# Design review: a nanobody against ribosomal protein bL21

The target is large ribosomal subunit protein bL21 from the Microgenomates group.

Target sequence, numbered sequentially: MKYAIIRVKGQQFKVSENDEIEVNNVAQESLKNLEPEVLFYADGEQVKIGNPTLSEVKVDLKFIKNFSDKKITIRKFKAKVGYRRKRGYRPQKTLLRVEKISVS

Starting nanobody, also numbered sequentially: QVQLVESGGGLVQAGGSLRLSCGASGTILGMSTLGWYRQASGKQRELVASIYRQTIIDYADSVKGRFTISRDNAKNTVYLQMNSLKPEDTAVYYCKAKRVAGDEQYKYWGQGTQVTVSS

Here is the predicted structure of the unmutated complex.
Amino acid sequence: MKYAIIRVKGQQFKVSENDEIEVNNVAQESLKNLEPEVLFYADGEQVKIGNPTLSEVKVDLKFIKNFSDKKITIRKFKAKVGYRRKRGYRPQKTLLRVEKISVS
Amino acid sequence: QVQLVESGGGLVQAGGSLRLSCGASGTILGMSTLGWYRQASGKQRELVASIYRQTIIDYADSVKGRFTISRDNAKNTVYLQMNSLKPEDTAVYYCKAKRVAGDEQYKYWGQGTQVTVSS
């Protein structure tokens, strides 16, 4: 089975073609910052291990959508005043699809 | 384990319409991905349409504006409405469902249904 391990914005994913991945999208990041680094490639018994990355392996990602995940509650205390402040936090995510994994 | 069964394929003239159905043996409500893929003879299987997290819909560029994916959770059925069909749409169409539970991913494929579009 063909798969790769990639890193996108500091997160690692094990992916095959047509897999979806969710990347945490923190403010101001352009889609250009979503280019993957390829760390590992396998195709049956053929294995390539990055040192630290593999320049000969390309993983093509298709942007699908930016979206907000389910709301989670984060409680923060203000320093030295003792107030507890409840704020809603919705993780911002970018949905990508792995279109193709190729070796040049 | 979920079983997927496609139906609605057949022969149709270019410009015509077909509606594919994919019946599931279990609930589709909890699936992370529901989708339609196709494989023409001699080609790799390619995405046609998908629903991710029940709300995010993605279409292949070649079918945008002509095909519509939908679902009926009460009937555990996924649909693909195909309009303005072209000979290039000729392929075996497969239904896919994916469920994620913890670190595990469960992928289910149907057997496929043939769509043939004559010119």
């Amino acid at each position: 089975m063909k798969y790769a391990i990639i890193r996108v914005k500091g997160q690692q994913f094990k992916v095959s073609e047509n897999d979806e991945i969710e990347v945490n999208n923190v403010a101001q990041e352009s889609l250009k910052n979503l280019e993957p680094e390829v760390l590992f490639y396998a195709d049956g018994e053929q294995v390539k291990i990055g040192n630290p990355t593999l320049s000969e392996v390309k993983v093509d990602l298709k942007f699908i959508k930016n979206f907000s995940d389910k709301k989670i509650t984060i409680r923060k205390f203000k320093a030295k005043v003792g107030y507890r402040r409840k704020r809603g936090y919705r993780p911002q995510k970018t949905l990508l699809r792995v279109e193709k994994i190729s070796v040049s | 384990q979920v079983q997927l069964v496609e139906s609605g394929g057949g022969l149709v003239q270019a410009g015509g319409s077909l509606r594919l159905s994919c019946g599931a043996s279990g609930t589709i409500l909890g699936m992370s991905t529901l989708g339609w893929y196709r494989q023409a003879s001699g080609k790799q299987r390619e995405l046609v349409a998908s629903i991710y997290r029940q709300t995010i819909i993605d279409y292949a560029d070649s079918v945008k504006g002509r095909f519509t994916i939908s679902r009926d959770n009460a009937k555990n059925t996924v649909y693909l409405q195909m309009n303005s069909l072209k000979p290039e749409d000729t392929a075996v169409y497969y239904c896919k469902a994916k469920r994620v539970a913890g670190d595990e991913q469960y992928k289910y494929w149907g057997q496929g249904t043939q769509v043939t579009v004559s010119s």

Every structure and every change in binding described here is computed; none has been measured.

## 1. Positions 50, 53 and 56

This round puts glutamate in place of Ser50, leucine in place of Arg53 and aspartate in place of Ile56, all in CDR2. Computationally, the binder carrying them binds far less favorably than the template, here the starting design.

In the template, Ser50 hydrogen-bonds to the target's Arg97, Arg53 forms salt bridges with its Glu22 and Asp69, and Ile56 packs against its Lys65, Phe67 and Leu95. The model cannot place the variant reliably, so its new contacts are unknown. A likely factor is that leucine cannot pair with the target's acids as Arg53 does. The template stays as it was.

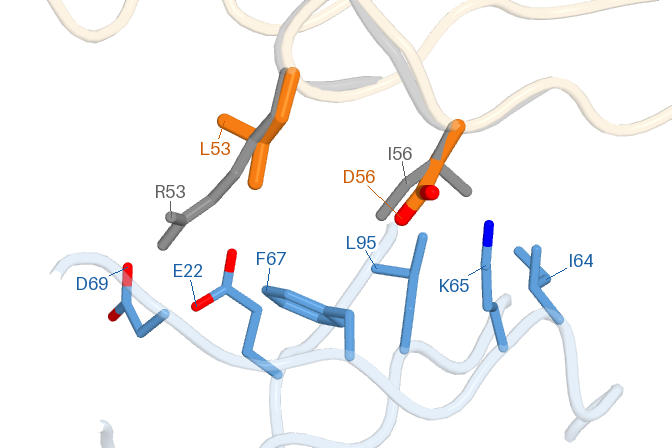
Leucine in place of Arg53 and aspartate in place of Ile56, laid onto the earlier design's pose, with old side chains in gray, new ones in orange and the target's Glu22, Ile64, Lys65, Phe67, Asp69 and Leu95 in blue. Throughout, dashed lines are the polar contacts of just the one model drawn; the text counts only contacts that most of the models share.

## 2. Positions 52 and 58

What is modeled here is arginine in place of Tyr52 together with proline in place of Asp58, both in CDR2, and the pair appears to impair predicted binding severely.

Tyr52 packs on the target's Glu20, Glu22 and Leu95 and hydrogen-bonds to Glu22. Asp58 forms salt bridges with the target's Lys62 and Arg97 and packs on its Ile64. No dependable placement emerges for the variant. Proline carries no charge, so it cannot replace Asp58's salt bridges, which probably contributes. The template is unchanged.

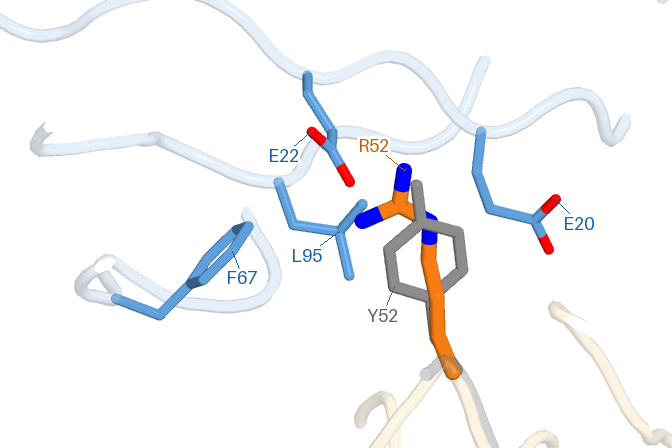
Arginine in place of Tyr52, laid onto the earlier design's pose, with the target's Glu20, Glu22, Phe67 and Leu95.

## 3. Positions 29 and 32

With alanine in place of Leu29 and leucine in place of Ser32, both in CDR1, the association with the target is predicted to improve.

None of these side chains, old or new, makes a steady contact with the target. The one recorded gain lies elsewhere: the binder's Glu104, in CDR3, now packs on the target's Met1. The contacts do not really explain the improvement, and the two substitutions cannot be separated. Both are carried forward in the new template.

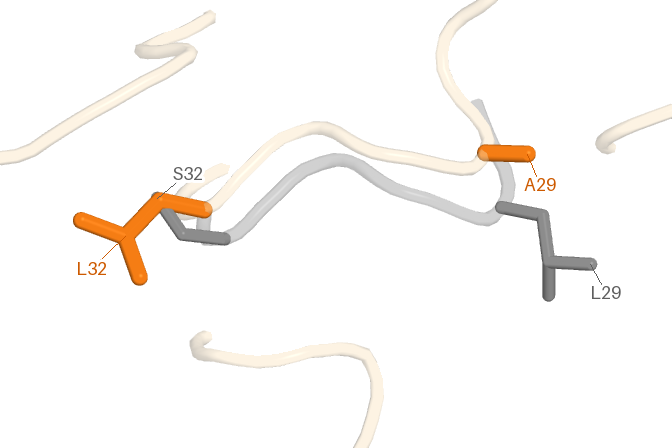
Alanine in place of Leu29 and leucine in place of Ser32, with no target residue close enough to be drawn.

## 4. Positions 56 and 58

Leucine in place of Ile56 with threonine in place of Asp58, compared with the template, is predicted to reduce affinity for the target by a wide margin.

Ile56 is the hydrophobic contact to the target's Lys65, Phe67 and Leu95; Asp58 is the acid between its Lys62 and Arg97. The modeled complex is too uncertain to show what replaces either set of contacts. Leucine remains hydrophobic, while threonine gives up the negative charge, so the lost charge is a plausible cause, though the pair does not prove it. The template stands.

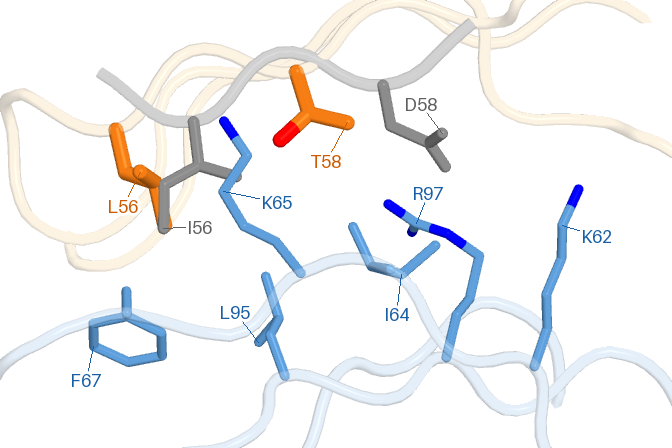
Leucine in place of Ile56 and threonine in place of Asp58, with the target's Lys62, Ile64, Lys65, Phe67, Leu95 and Arg97.

## 5. Positions 58 and 98

Asparagine in place of Asp58 and arginine in place of Lys98, the latter in CDR3, together weaken predicted binding to the target strongly.

Here the contacts can be read. Asn58 still packs on the target's Ile64 but loses both salt bridges, to Lys62 and Arg97. Arg98 keeps the salt bridges that Lys98 makes with the target's Asp19 and Glu20. Elsewhere, the binder's Ser50 loses its hydrogen bond to Arg97, and Glu104 no longer packs on Met1. The neutral amide at 58 is the likelier weak point, since charge pairing survives at 98. The template is kept.

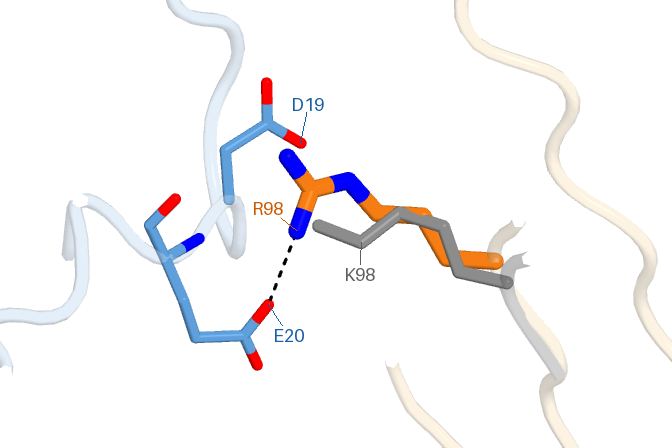
Arginine in place of Lys98, with the target's Asp19 and Glu20.

## 6. Positions 33 and 58

This variant has phenylalanine in place of Thr33, in CDR1, and alanine in place of Asp58. Its predicted affinity for the target decreases, clearly but less drastically than in the previous round.

Phe33 still packs on the target's Glu20 but loses Thr33's hydrogen bond to it. Ala58 loses both salt bridges and touches Lys65 instead of Ile64. The binder's framework Tyr37 gains hydrogen bonds to Glu20 and to the backbone of Asn18, plus packing on Arg97. Against that, Ser50 loses its bond to Arg97, Tyr52 its packing on Glu20 and Ile56 its packing on Leu95. Both new side chains are nonpolar, which plausibly explains the polar contacts lost at 33 and 58. The template does not change.

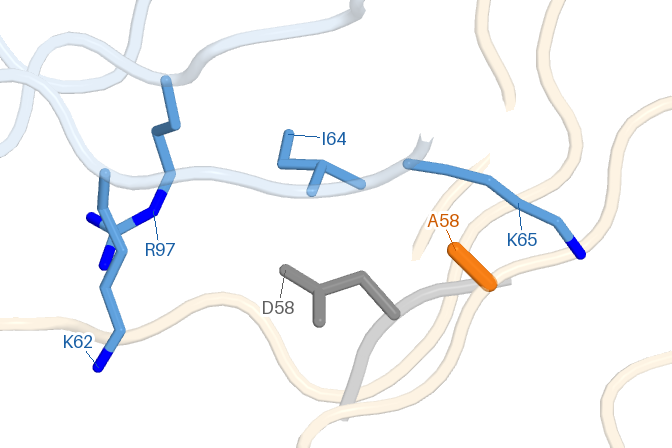
Alanine in place of Asp58, with the target's Lys62, Ile64, Lys65 and Arg97.

## 7. Positions 52, 58 and 59

Tryptophan replaces Tyr52, asparagine replaces Asp58 and histidine replaces Tyr59, a CDR2 residue that only grazes the target's Lys62. Computationally, this binder compares very unfavorably with the template.

The variant's placement is not trustworthy, so its contacts go unread. Tryptophan preserves aromaticity at 52 but is larger than tyrosine and lacks its hydroxyl; asparagine again removes the charge at 58. Either could contribute, and the combination does not say which matters more. The template remains in place.

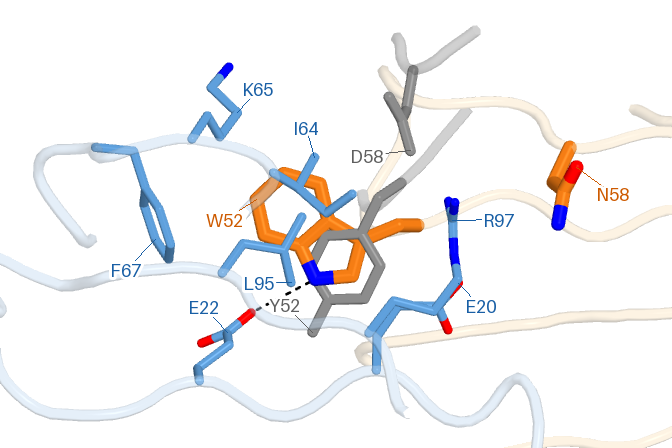
Tryptophan in place of Tyr52 and asparagine in place of Asp58, with the target's Glu20, Glu22, Ile64, Lys65, Phe67, Leu95 and Arg97.

## 8. Positions 56 and 58, both to valine

What is modeled in this round is valine in place of Ile56 and valine in place of Asp58, and the pair appears to impair binding badly in the prediction.

At 56 the change is a modest trimming of a hydrophobic side chain that packs on the target's Lys65, Phe67 and Leu95. At 58 it is a change of character, from an acid bridging the target's Lys62 and Arg97 to a neutral, greasy residue. The model offers no reliable view of the result. Loss of the acid is the more obvious liability, by inference only. The template is retained.

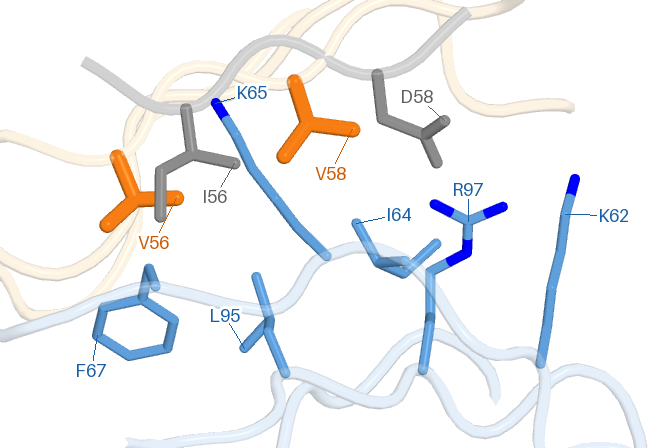
Valine in place of Ile56 and valine in place of Asp58, with the target's Lys62, Ile64, Lys65, Phe67, Leu95 and Arg97.

## 9. Positions 58 and 59

With glutamate in place of Asp58 and glutamine in place of Tyr59, the association with the target is predicted to deteriorate greatly.

Glutamate keeps the negative charge that faces the target's Lys62 and Arg97, but on a longer side chain. Glutamine removes the aromatic ring near Lys62. Without a confident placement, it is unclear whether the salt bridges persist. The result suggests that charge at 58 may not suffice on its own, although the change at 59 clouds that reading. The template is not replaced.

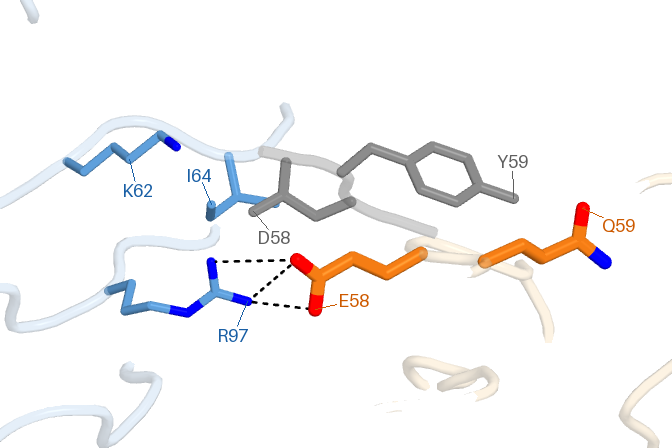
Glutamate in place of Asp58 and glutamine in place of Tyr59, with the target's Lys62, Ile64 and Arg97.

## 10. Positions 50 and 103

Threonine in place of Ser50 and glycine in place of Asp103, in CDR3, are together predicted to enhance affinity for the target compared with the template.

Thr50 keeps the hydrogen bond to the target's Arg97, as expected of another small hydroxyl residue. Position 103 has no steady target contact before or after. The only other recorded change is a loss: the binder's Glu104 no longer packs on Met1. The contacts therefore leave the gain unexplained. Both substitutions enter the new template.

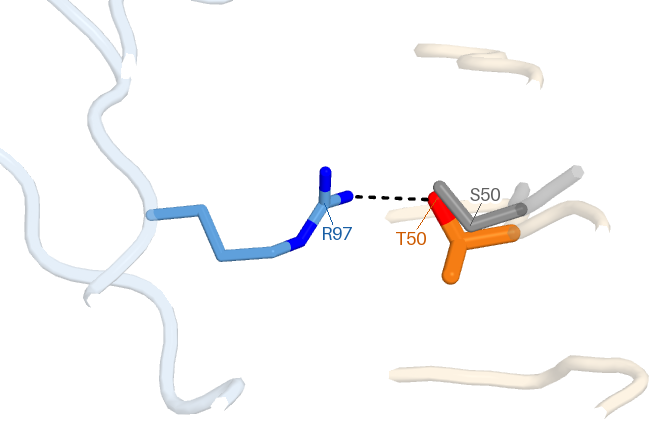
Threonine in place of Ser50, with the target's Arg97.

## 11. Positions 52 and 58

Phenylalanine in place of Tyr52 and glycine in place of Asp58 weaken predicted binding to the target profoundly.

Phenylalanine is tyrosine without the hydroxyl, so it can still offer a ring to the target's Glu20, Glu22 and Leu95 but cannot make the side-chain hydrogen bond to Glu22. Glycine has no side chain with which to reach Lys62, Ile64 or Arg97. The complex is not modeled confidently, but these missing groups are reasonable suspects. The template carries on unaltered.

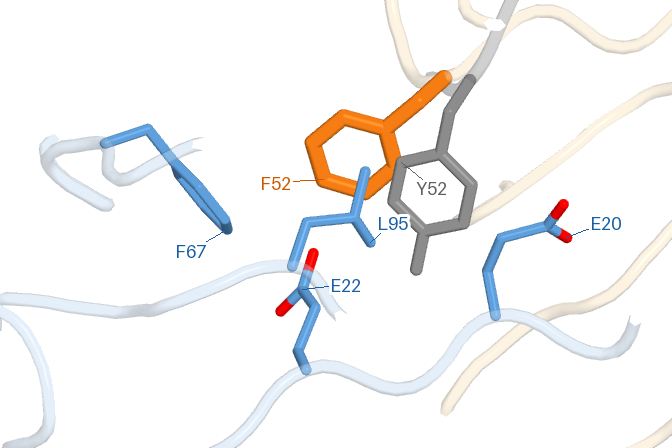
Phenylalanine in place of Tyr52, with the target's Glu20, Glu22, Phe67 and Leu95.

## 12. Positions 52 and 59

This variant has asparagine in place of Tyr52 and lysine in place of Tyr59. Its predicted affinity for the target falls steeply.

Asp58 is untouched here, so its replacement cannot be blamed. Asparagine is polar but much smaller than tyrosine and has no ring to cover the target's Glu20, Glu22 and Leu95. Lysine also places a positive charge near the target's Lys62, which may be unwelcome. The pose is too unsure to divide the loss between them. The template is unaffected.

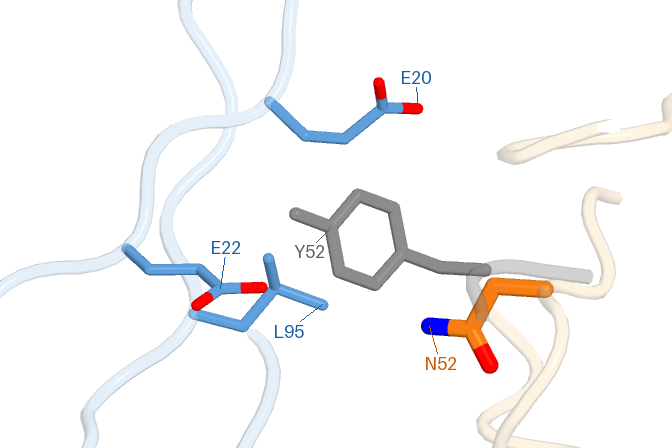
Asparagine in place of Tyr52, laid onto the earlier design's pose, with the target's Glu20, Glu22 and Leu95.

## 13. Positions 53 and 107

Tyrosine replaces Arg53 and threonine replaces Lys107, in CDR3. Computationally, the resulting binder is much less favorable than the template.

Both original residues are basic and both face acids: Arg53 bridges the target's Glu22 and Asp69, and Lys107 bridges its Asp19. Neither replacement carries a positive charge, so losing those salt bridges is a sensible explanation, even though the variant's own contacts cannot be established. The template holds its place.

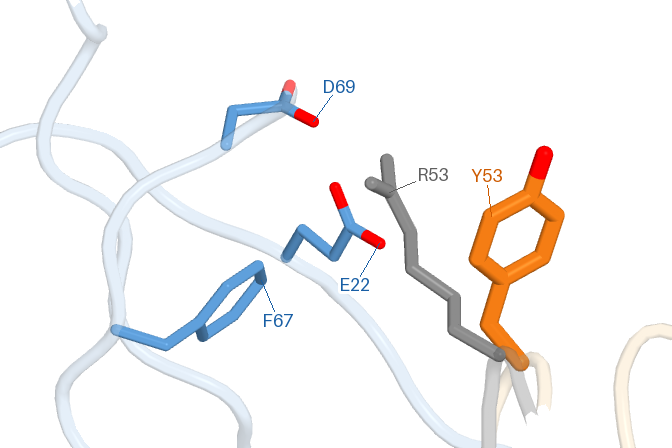
Tyrosine in place of Arg53, laid onto the earlier design's pose, with the target's Glu22, Phe67 and Asp69.

## 14. Positions 33 and 107

What is modeled now is phenylalanine in place of Thr33 with tyrosine in place of Lys107, and the pair appears to impair predicted binding, though not as sharply as the previous pair.

Phe33 packs on the target's Glu20 without Thr33's hydrogen bond. Tyr107 comes only marginally near Asp19, where Lys107 had a salt bridge, and the binder's Lys98 also loses its salt bridge to Asp19. Less charge pairing with the target's acidic stretch is the probable cost. The template is maintained.

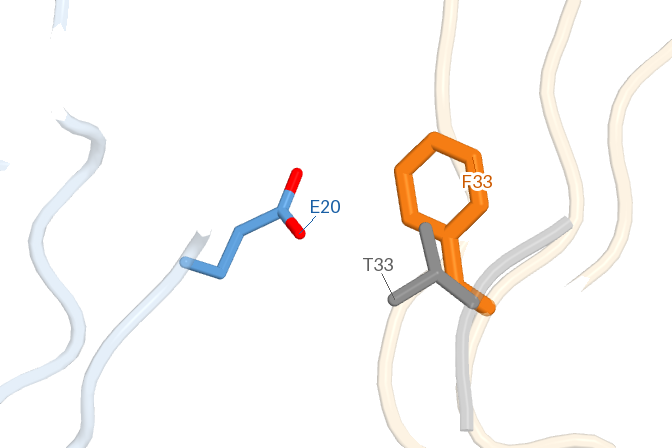
Phenylalanine in place of Thr33, with the target's Glu20.

## 15. Positions 52, 58 and 59

With leucine in place of Tyr52, glutamate in place of Asp58 and asparagine in place of Tyr59, the association with the target is predicted to worsen dramatically.

Glu58 preserves every listed contact of Asp58: the salt bridges to Lys62 and Arg97 and the packing on Ile64. Leu52 packs on the target's Glu20, Ile64 and Leu95 but loses all contact with Glu22. Asn59 touches nothing steadily. The binder's Arg53 gains packing on Phe67, while Lys98 trades its salt bridge with Asp19 for a hydrogen bond to the backbone of Glu20. Leucine's inability to hydrogen-bond through its side chain may be part of the problem. The template is still the one to build on.

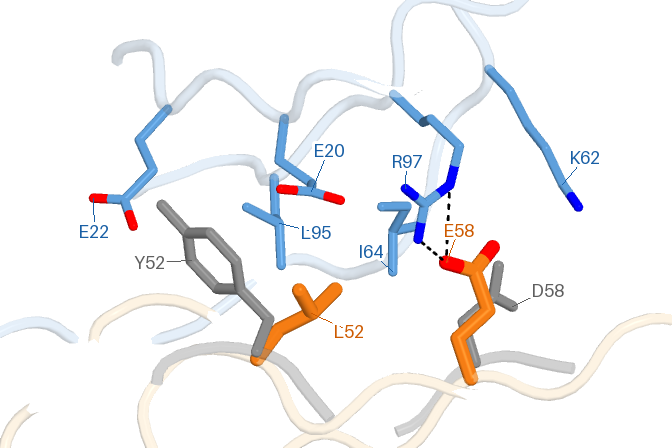
Leucine in place of Tyr52 and glutamate in place of Asp58, with the target's Glu20, Glu22, Lys62, Ile64, Leu95 and Arg97.

## 16. Positions 50, 57 and 101

Histidine in place of Thr50, threonine in place of Ile57 in CDR2 and valine in place of Ala101 in CDR3, compared with the template, are predicted to enhance affinity for the target.

His50 gives up the hydrogen bond to the target's Arg97, but packs on Asn18 and hydrogen-bonds to Glu20. Thr57 makes only a slight approach to Ile64, and Val101 has no steady contact. The binder's Arg53 also gains packing on Phe67. Histidine's ring can both pack and hydrogen-bond, which may help, but the three substitutions arrive together and share the credit. All three join the template.

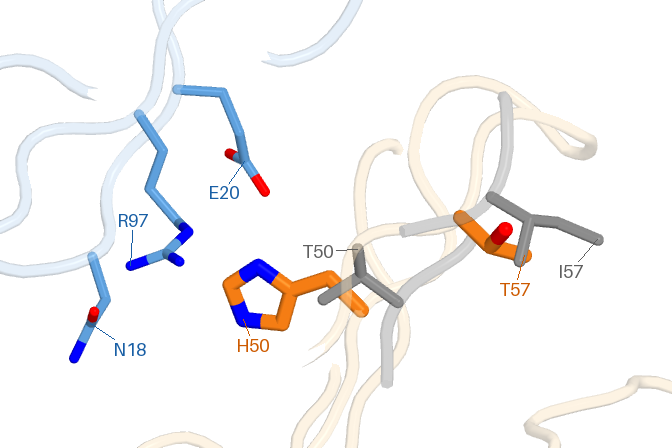
Histidine in place of Thr50 and threonine in place of Ile57, with the target's Asn18, Glu20 and Arg97.

## 17. Positions 33, 50 and 58

Glutamine in place of Thr33, tyrosine in place of His50 and glutamine in place of Asp58 together weaken predicted binding to the target very heavily.

The whole pose shifts. Gln33 keeps a hydrogen bond to the target's Glu20 but not the packing. Tyr50 only skims Glu20, Ile64 and Leu95, losing His50's contacts. Gln58 packs on Ile64 without either salt bridge. The binder's Lys96 gains a hydrogen bond to the backbone of Asn18, while Lys98 loses its salt bridge to Asp19. Tyrosine's greater bulk at 50 may contribute to the shift. The template is preserved.

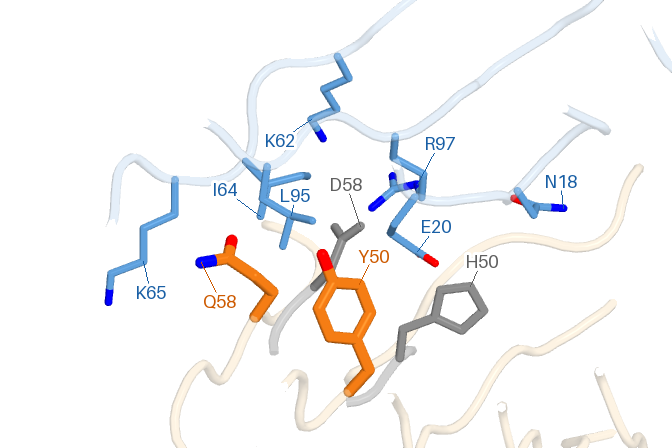
Tyrosine in place of His50 and glutamine in place of Asp58, with the target's Asn18, Glu20, Lys62, Ile64, Lys65, Leu95 and Arg97.

## 18. Positions 53, 58 and 105

This variant has serine in place of Arg53, asparagine in place of Asp58 and aspartate in place of Gln105, a CDR3 residue lying loosely near the target's Lys14 and Asp19. Its predicted affinity for the target drops by a large margin.

Serine is too short and uncharged to replace Arg53's salt bridges with Glu22 and Asp69, and asparagine cannot supply Asp58's charge to Lys62 and Arg97. Those losses fit the prediction, but no credible pose is available to confirm them. The template is once more unchanged.

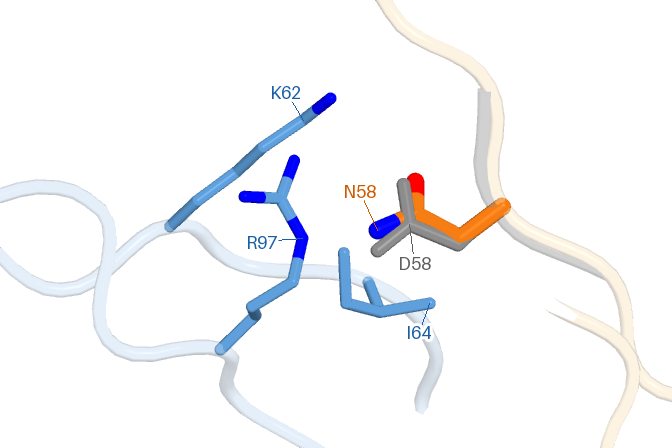
Asparagine in place of Asp58, laid onto the earlier design's pose, with the target's Lys62, Ile64 and Arg97.

## The best design

The best design is the template set in round 16. It carries Ala29, Leu32, His50, Thr57, Val101 and Gly103, and is predicted to bind far better than the starting nanobody. Its interface is modeled with moderate confidence.

Final nanobody sequence: QVQLVESGGGLVQAGGSLRLSCGASGTIAGMLTLGWYRQASGKQRELVAHIYRQTITDYADSVKGRFTISRDNAKNTVYLQMNSLKPEDTAVYYCKAKRVVGGEQYKYWGQGTQVTVSS

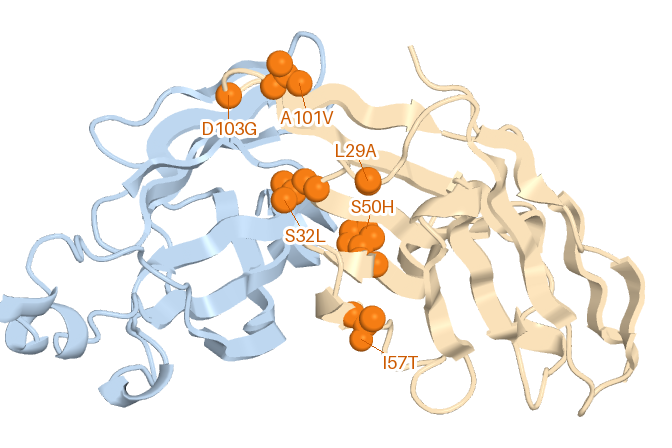
The whole final complex, with the target in pale blue, the binder in pale orange and the side chains that differ from the start as orange spheres.

## What this target wants from a binder

The predictions favor matching charge with charge. Asp58 sits between the target's Lys62 and Arg97, and every substitution tried there accompanies a loss. Even glutamate does, once with both salt bridges intact, so keep aspartate itself. On the other side, keep Arg53 for Glu22 and Asp69, and Lys107 for Asp19. Lys98 pairs with Asp19 and Glu20; arginine preserves those contacts, but its one trial is confounded by a change at 58.

Position 52 favors tyrosine, which combines a ring with a hydroxyl. Arginine, tryptophan, phenylalanine, asparagine and leucine all appear in much weaker designs, always with a partner substitution. Ile56 meets the hydrophobic patch around Phe67 and Leu95; aspartate, leucine and valine there all coincide with large losses, also in company. Tyr59 is best left alone, on similarly confounded evidence.

Near Glu20, Thr33 is favored for its combined packing and hydrogen bond. Position 50 is more adaptable: threonine and then histidine appear in improved designs, while glutamate and tyrosine appear in much poorer ones.

Positions 29, 32, 57, 101 and 103 make little or no direct contact, yet changes there accompany the gains. They are reasonable places to explore while the charged and aromatic core of the interface stays fixed.